Reading an antibody interface with a TonB C-terminal domain-containing protein

The starting design is an antibody Fv that sits against a TonB C-terminal domain-containing protein from Verrucomicrobiaceae. Its heavy-chain CDR-H2 loop pairs with a target strand and leans on a helix, while light-chain CDR-L1 and CDR-L3 meet the loop between them.

Target sequence: MKNAHRCLLAVAILLAASCATEPPLDPDKKSYYADVEFTVGRDGKTTDAKIISSDAPKSMQNAAIEEVLRYRAEPAAEPTKGRRRIEMLMD

Starting design: VH: QVQLVQSGAEVKKPGASVKVSCKASGYTFTQYSLNWMRQAPGQGLEWMGWIKPYTGMLTYADKFQGRVTFTLDTSISTAYMELSRLRSDDTAVYYCARTGDHQFGLKYWGQGTLVTVSS VL: DVVMTQSPLSLPVTLGQPASISCRSSQSLLDSDGDNDLHWYLQKPGQSPQLLIYLESNRASGVPDRFSGSGSGTDFTLKISRVEAEDVGVYYCMQDLQISPTFGQGTKLEIK

Structure prediction before any mutation:
Amino acid sequence: MKNAHRCLLAVAILLAASCATEPPLDPDKKSYYADVEFTVGRDGKTTDAKIISSDAPKSMQNAAIEEVLRYRAEPAAEPTKGRRRIEMLMD
Amino acid sequence: QVQLVQSGAEVKKPGASVKVSCKASGYTFTQYSLNWMRQAPGQGLEWMGWIKPYTGMLTYADKFQGRVTFTLDTSISTAYMELSRLRSDDTAVYYCARTGDHQFGLKYWGQGTLVTVSS
Amino acid sequence: DVVMTQSPLSLPVTLGQPASISCRSSQSLLDSDGDNDLHWYLQKPGQSPQLLIYLESNRASGVPDRFSGSGSGTDFTLKISRVEAEDVGVYYCMQDLQISPTFGQGTKLEIK
Repeated sequence: MKNAHRCLLAVAILLAASCATEPPLDPDKKSYYADVEFTVGRDGKTTDAKIISSDAPKSMQNAAIEEVLRYRAEPAAEPTKGRRRIEMLMD
Repeated sequence: QVQLVQSGAEVKKPGASVKVSCKASGYTFTQYSLNWMRQAPGQGLEWMGWIKPYTGMLTYADKFQGRVTFTLDTSISTAYMELSRLRSDDTAVYYCARTGDHQFGLKYWGQGTLVTVSS
Repeated sequence: DVVMTQSPLSLPVTLGQPASISCRSSQSLLDSDGDNDLHWYLQKPGQSPQLLIYLESNRASGVPDRFSGSGSGTDFTLKISRVEAEDVGVYYCMQDLQISPTFGQGTKLEIK
């Protein structure tokens, strides 16, 4: 995915200028990251995995979420919050 | 036979960087995760992070985030760990280890690389 | 991160006698498949760690049957039925249920 984008926050109705699209892959960049926040529920399964910060394309963000969602634990009395930075190396 | 062979011992000054290699043989390099650990003299094992060669996906332990970098050269079945801005308390034996079949535990370990940081 | 707590930290044992090492985790290690993702390692003097027990109670290939693992949830035990001279070293428990694997502090087994 190679798109030239400028990331400025915009609301479609209120926009004067904005970046609303993904940045293109940078051929000089060696890795991308995604910071994933998640909840380990009382049933031990990871839920509510979401990206809280990332410089990666959406496909890489989804892969990071999938990795976090593979995490499983035994049921516990209370849910726990987790955060993990997942990085993806570029060849 | 699965083997992980690491680069030799290094002596570094504070503020320098060190890059440790881990060459794998006896299996398909891209099919298993590699973990990095270290062990300070007389102390226990400390996990530094893992890398999955198949996807290039990696994560670092929070303590090392910002100072450690994992890289791969899949053409020679080799992983690298670089630790920057070294201090004396980074003196340790550094290990790479592969998960076992079906990804259980850390079954195969490199021989370790002593990194000594002193003035 | 899951905290792994071993006891004792030092374990002097007479040859031929049993030994027992405890490992406690700050959270349950039981996964959705019903396995405890708790492993035991021995690091003999001057060597890399070697896997002894995986998934709480399964002996790794080549490990003598005098080693056994047991436990549930948060409390785990490694037992050696008859300690031999080659068993000297530091024993570690490790969890890999979570994204960040963690080790216990180690238990140094010595012959009296």

Numbering runs sequentially along each chain. The target's helix includes M60, A63, E67 and V68, its loop Y71 to P75, and its strand R84 to M88. Every structure here is modelled, and every effect on binding comes from calculation rather than experiment. The starting design is the current lead until another surpasses it.

What does light-chain S28G + L30F do? Both original residues rest against target E74, and L30 also hydrogen-bonds to it, backbone to backbone.

Result: Predicted binding is essentially unchanged, and the current lead stays. The pose shifts: light-chain G28 only grazes E74, and F30 touches it without the hydrogen bond, which suggests that bond is dispensable.

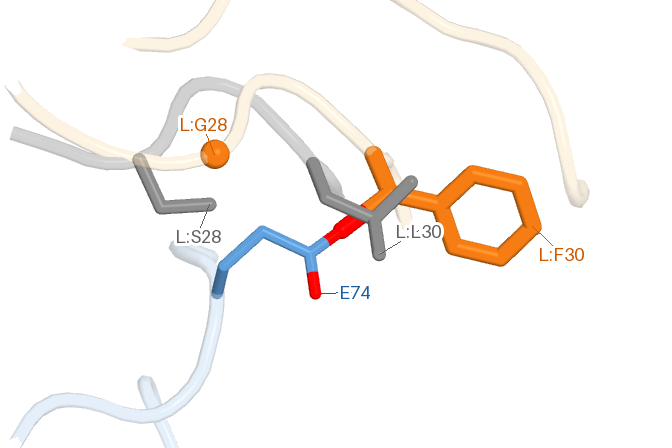
Light-chain S28G + L30F beside target E74, with old side chains gray, new ones orange and target residues blue. Each close-up shows one of several predicted models, with close polar atoms joined by dashes; some don't hold up in repeat predictions, and the text doesn't count them.

How does heavy-chain M57V + L58H + T59Y fare? M57 touches target A63, E67 and I86. L58 pairs backbones with target E87 and contacts L89, while T59 meets target R84 and bonds to the R85 backbone.

Result: Predicted binding is reduced, and no reliable pose emerges. Changing three consecutive side chains may disturb the strand pairing.

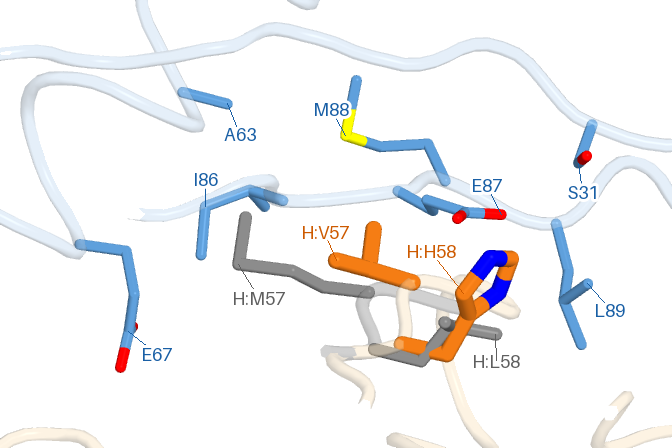
Heavy-chain M57V + L58H overlaid on the earlier pose, near target A63, I86, E87 and L89.

What about heavy-chain L58K + T59V with light-chain L30H? The original heavy-chain pair lines the target strand, and light-chain L30 holds target E74.

Result: The calculation disfavors this design and leaves its placement uncertain. Plausibly, lysine covers target L89 less well, and valine lacks threonine's hydrogen-bonding hydroxyl.

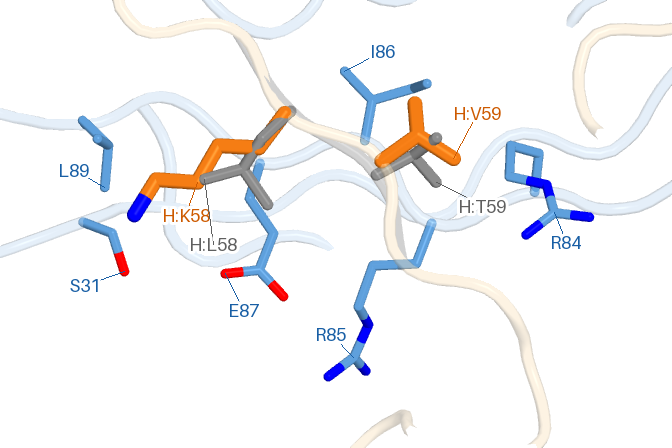
Heavy-chain L58K + T59V overlaid on the earlier pose, near target R84, R85, E87 and L89.

Heavy-chain K52 forms a salt bridge with target E67 but lies near the like-charged R70, and heavy-chain L58 covers target E87 and L89. What follows from K52H + L58N?

Result: Predicted binding is reduced, with no dependable pose. Losing the salt bridge or the nonpolar cover could outweigh any relief from repulsion.

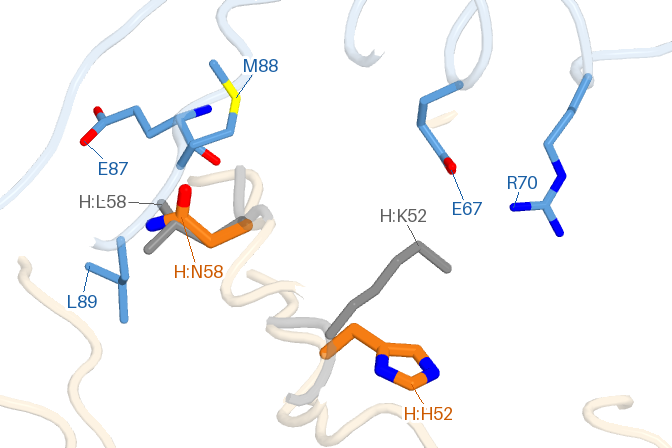
Heavy-chain K52H + L58N overlaid on the earlier pose, near target E67, R70, E87 and L89.

What happens with heavy-chain M57R and light-chain S32R? The methionine spans the target's helix and strand, and the serine touches target R72.

Result: The design is disfavored by the calculation, and its contacts are unresolved. One arginine may put charge into a largely nonpolar patch, and the other may repel R72.

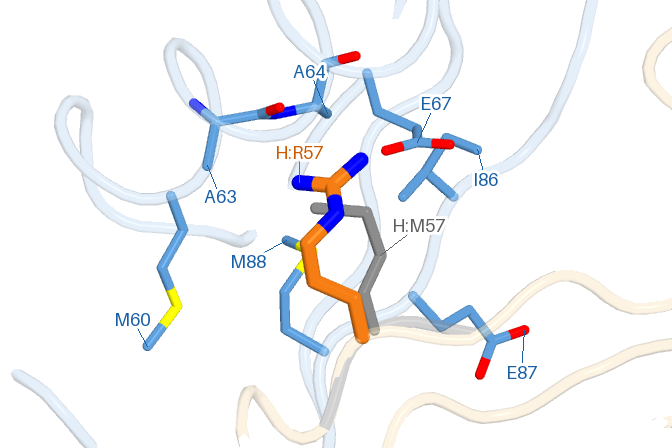
Heavy-chain M57R overlaid on the earlier pose, near target M60, A63, E67 and I86.

Heavy-chain G56 pairs backbones with target L89, and light-chain I99 nestles against target V68, Y71 and R84. How does heavy-chain G56L with light-chain I99T compare?

Result: Predicted binding is reduced, and the model cannot settle on a pose. Leucine may strain a backbone shape that suits glycine, while threonine offers less nonpolar surface than isoleucine.

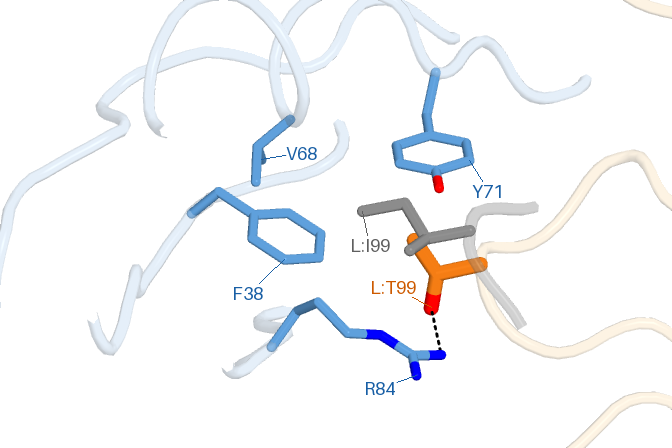
Light-chain I99T near target F38, V68, Y71 and R84.

What does heavy-chain K107A with light-chain L97V do? K107, in CDR-H3, has no stable target contact, while L97 lies against target R72 and A73.

Result: Predicted binding is greatly improved, and this design becomes the current lead. Light-chain V97 still touches target R72 and now pairs backbones with it, although heavy-chain D62 loses its salt bridge to target R84. The shorter side chain may let the backbones approach, but K107A could also contribute indirectly.

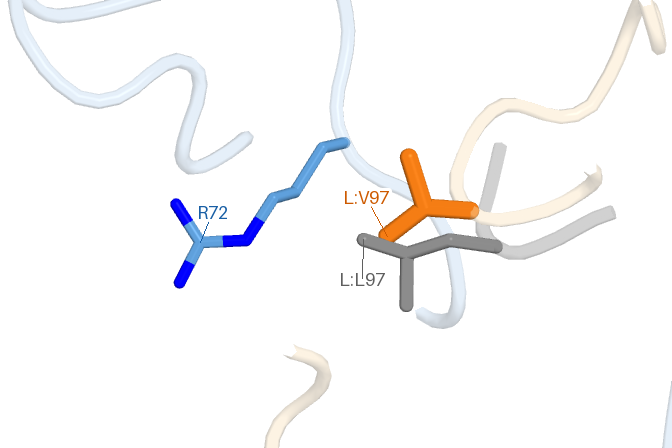
Light-chain L97V beside target R72, with the old binder overlaid on the new pose.

Neither heavy-chain Y54 nor F104 touches the target consistently. Does Y54Q + F104M matter?

Result: Predicted binding is about the same, so neither replacement is kept. The new residues also lack steady contacts, which probably explains the tolerance.

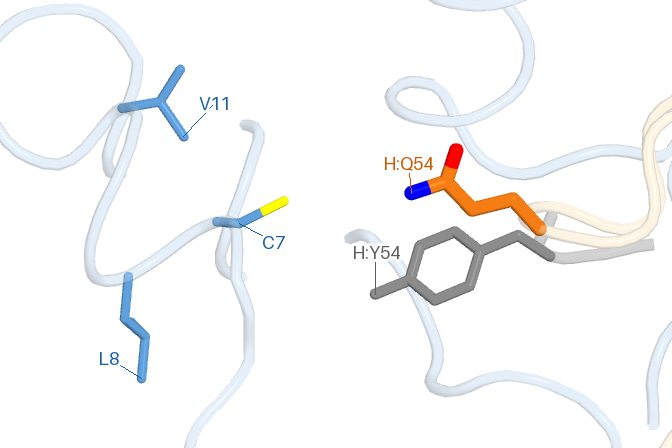
Heavy-chain Y54Q with target C7, L8 and V11.

How does light-chain L30Q + D37Y + S100W fare? In the current lead, L30 just brushes target R72, D37 has no regular target partner, and S100 hydrogen-bonds to target R84.

Result: Predicted binding is sharply reduced, without a trustworthy pose. Tryptophan may be too bulky for serine's place beside R84, though the other replacements could share the cost.

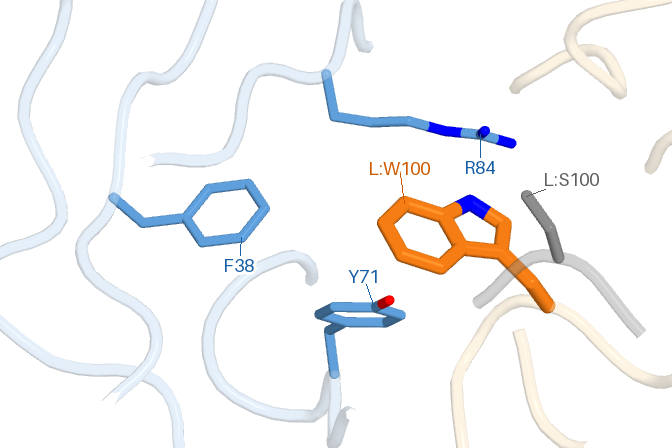
Light-chain S100W near target F38, Y71 and R84.

What comes of light-chain G34D + N36D, at two CDR-L1 positions with no lasting target contact?

Result: The calculation favors this design, which becomes the current lead. Neither aspartate engages the target steadily. Elsewhere, heavy-chain D62 regains its salt bridge to target R84, and heavy-chain M57 loses contact with target M88. Local contacts do not explain the gain, though longer-range attraction to the target's arginines is possible.

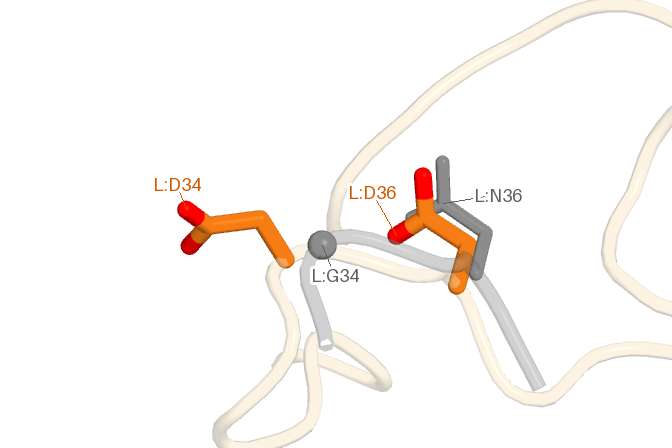
Light-chain G34D + N36D, with no target residue close enough to draw.

What about heavy-chain T55I + M57L with light-chain Q98V? T55 hardly reaches target L89, and M57 touches target A63, E67 and I86. Q98 rests on target R72 and A73, bonding to the latter's backbone.

Result: Predicted binding is improved, and all three replacements enter the current lead. Heavy-chain I55 now lies against target E67, and heavy-chain L57 against target M60, A63 and I86. Light-chain V98 keeps the packing without the hydrogen bond. Heavy-chain K52 adds packing with target E67 and a bond to Y71, and heavy-chain P53 reaches target L89, while light-chain Q27 lets go of target E74 and P75. A closer nonpolar fit along the helix may outweigh those losses.

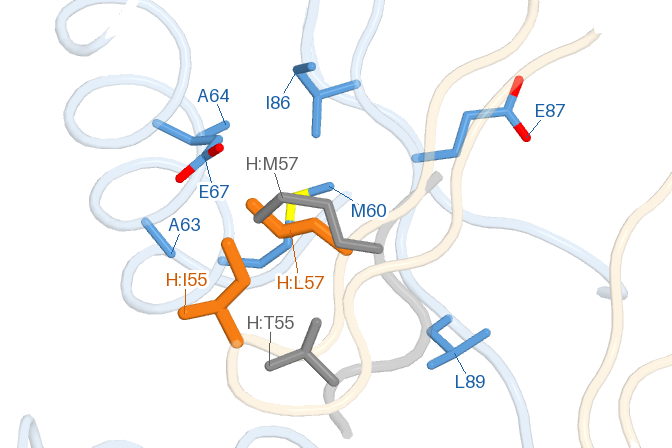
Heavy-chain T55I + M57L near target M60, A63, E67 and I86.

What does light-chain Q27R + D31Q + V97I do? Q27 hydrogen-bonds to the backbone of target A73, while D31 and V97 both bond to target R72 through their own backbones.

Result: The calculation strongly disfavors it. Light-chain R27 keeps its bond and adds contact with target P75, and light-chain I97 retains valine's contacts. However, light-chain Q31 only skims target R70 and R72, and heavy-chain T74 loses a backbone bond to target D91. Those losses, with a more positive loop near the target's arginines, may account for the drop.

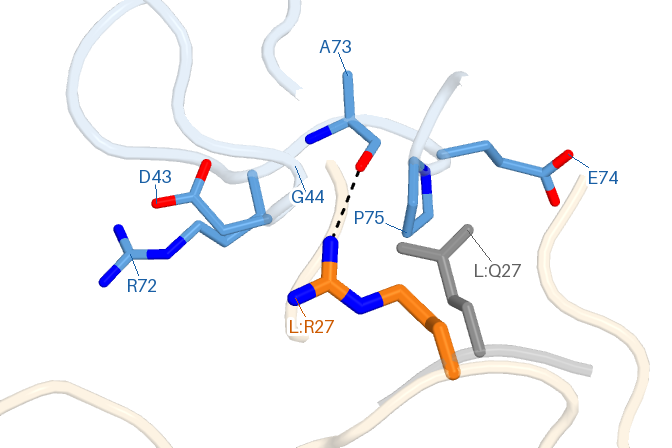
Light-chain Q27R near target R72, A73, E74 and P75.

How does heavy-chain L57H + T59R with light-chain S100G compare? L57 occupies the target's M60, A63 and I86 patch. T59 and S100 both hydrogen-bond to target R84, and T59 also to the target R85 backbone.

Result: Predicted binding is greatly reduced, and the pose is uncertain. Arginine may repel R84 while glycine removes a hydroxyl partner, and histidine may be too polar for the patch.

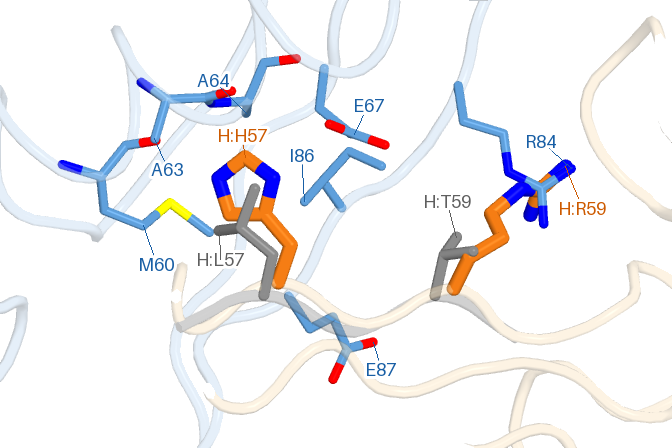
Heavy-chain L57H + T59R overlaid on the earlier pose, near target M60, A63, R84 and I86.

Heavy-chain L57 sits in that nonpolar patch, and light-chain V97 pairs with target R72. What follows from heavy-chain L57Y with light-chain V97D?

Result: This design is heavily disfavored by the calculation and cannot be placed reliably. Tyrosine may crowd the patch, and aspartate, despite a charge opposite to R72, may not reproduce valine's fit.

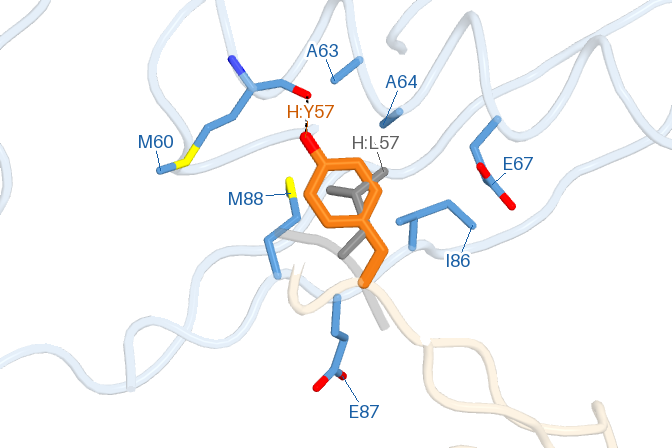
Heavy-chain L57Y near target M60, A63, I86 and M88.

What happens with heavy-chain I55T + L57R and light-chain I99T? I55 touches target E67, L57 the nonpolar patch, and I99 target Y71 and R84.

Result: Predicted binding is much reduced, with no clear pose. Each replacement makes a hydrophobic contact residue more polar, probably weakening the packing of both chains.

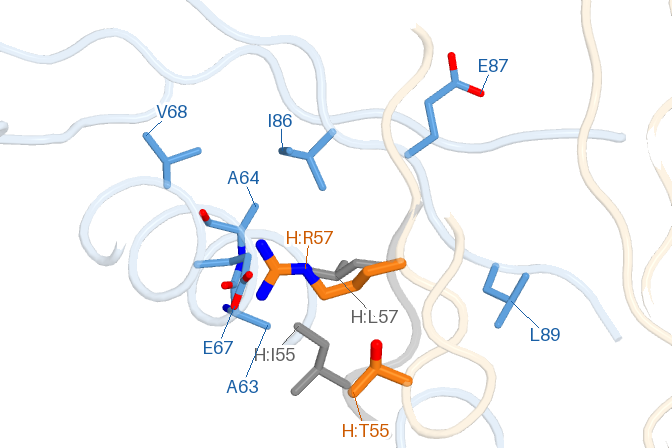
Heavy-chain I55T + L57R overlaid on the earlier pose, near target A63, E67 and I86.

How does heavy-chain L57N with light-chain I99Y + S100T fare? L57 contacts target M60, A63 and I86, while both light-chain residues meet target R84.

Result: The calculation strongly disfavors the design and gives no dependable contacts. Asparagine is near leucine's size but polar, and the larger light-chain residues may crowd R84.

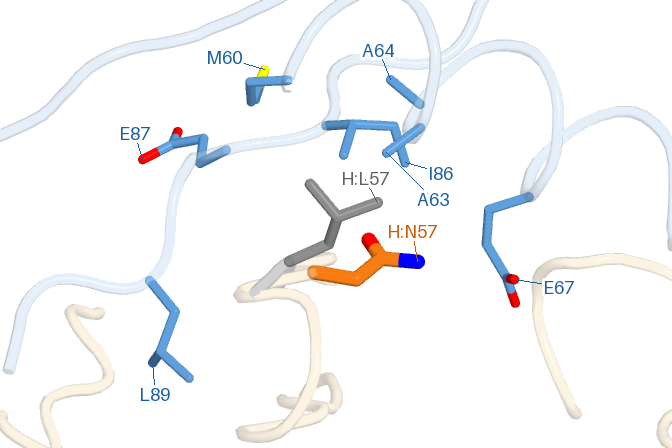
Heavy-chain L57N overlaid on the earlier pose, near target M60, A63 and I86.

What does heavy-chain L57R with light-chain V97R do? The leucine lies between the target's helix and strand, and the valine against target R72.

Result: Predicted binding is steeply reduced, and the pose is unresolved. Charge in the nonpolar patch and repulsion from R72 are both plausible causes.

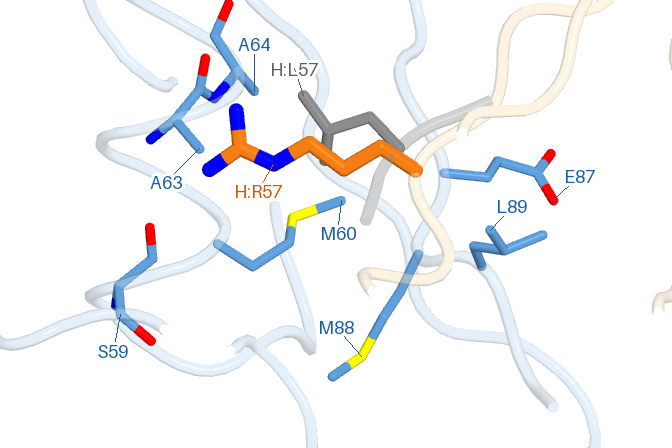
Heavy-chain L57R overlaid on the earlier pose, near target M60, A63, A64 and M88.

The best design overall carries heavy-chain T55I + M57L + K107A and light-chain G34D + N36D + L97V + Q98V. Its predicted binding is greatly improved over the start, and its interface is modelled with confidence.

Final design: VH: QVQLVQSGAEVKKPGASVKVSCKASGYTFTQYSLNWMRQAPGQGLEWMGWIKPYIGLLTYADKFQGRVTFTLDTSISTAYMELSRLRSDDTAVYYCARTGDHQFGLAYWGQGTLVTVSS VL: DVVMTQSPLSLPVTLGQPASISCRSSQSLLDSDDDDDLHWYLQKPGQSPQLLIYLESNRASGVPDRFSGSGSGTDFTLKISRVEAEDVGVYYCMQDVVISPTFGQGTKLEIK

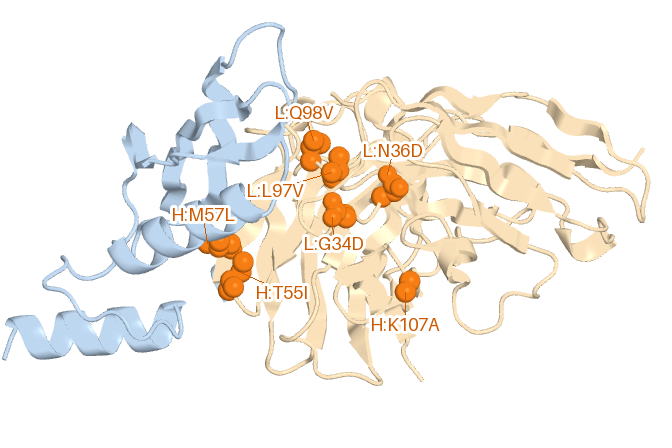
The whole final complex, with the target pale blue, the binder pale orange and side chains that differ from the start as orange spheres.

The predictions favor a binder that pairs backbones with this target in two places: heavy-chain G56 and L58 with target L89 and E87, and light-chain V97 with target R72. Around these they favor moderately sized aliphatic side chains. Heavy-chain L57 fits target M60, A63 and I86, heavy-chain I55 and L58 cover target E67 and L89 respectively, and light-chain V97, V98 and I99 line target Y71 to A73. Polar partners complete the site, with heavy-chain K52 at target E67 and the small hydroxyl residues heavy-chain T59 and light-chain S100 at target R84. Added negative charge in CDR-L1 is also favored.

The calculation disfavors designs with charged, polar or aromatic residues at heavy-chain 57, polar residues at heavy-chain 58 or light-chain 99, bulk beside target R84, or added positive charge near target R72. Because the replacements all come in groups, these preferences are firmer as a pattern than at any single position.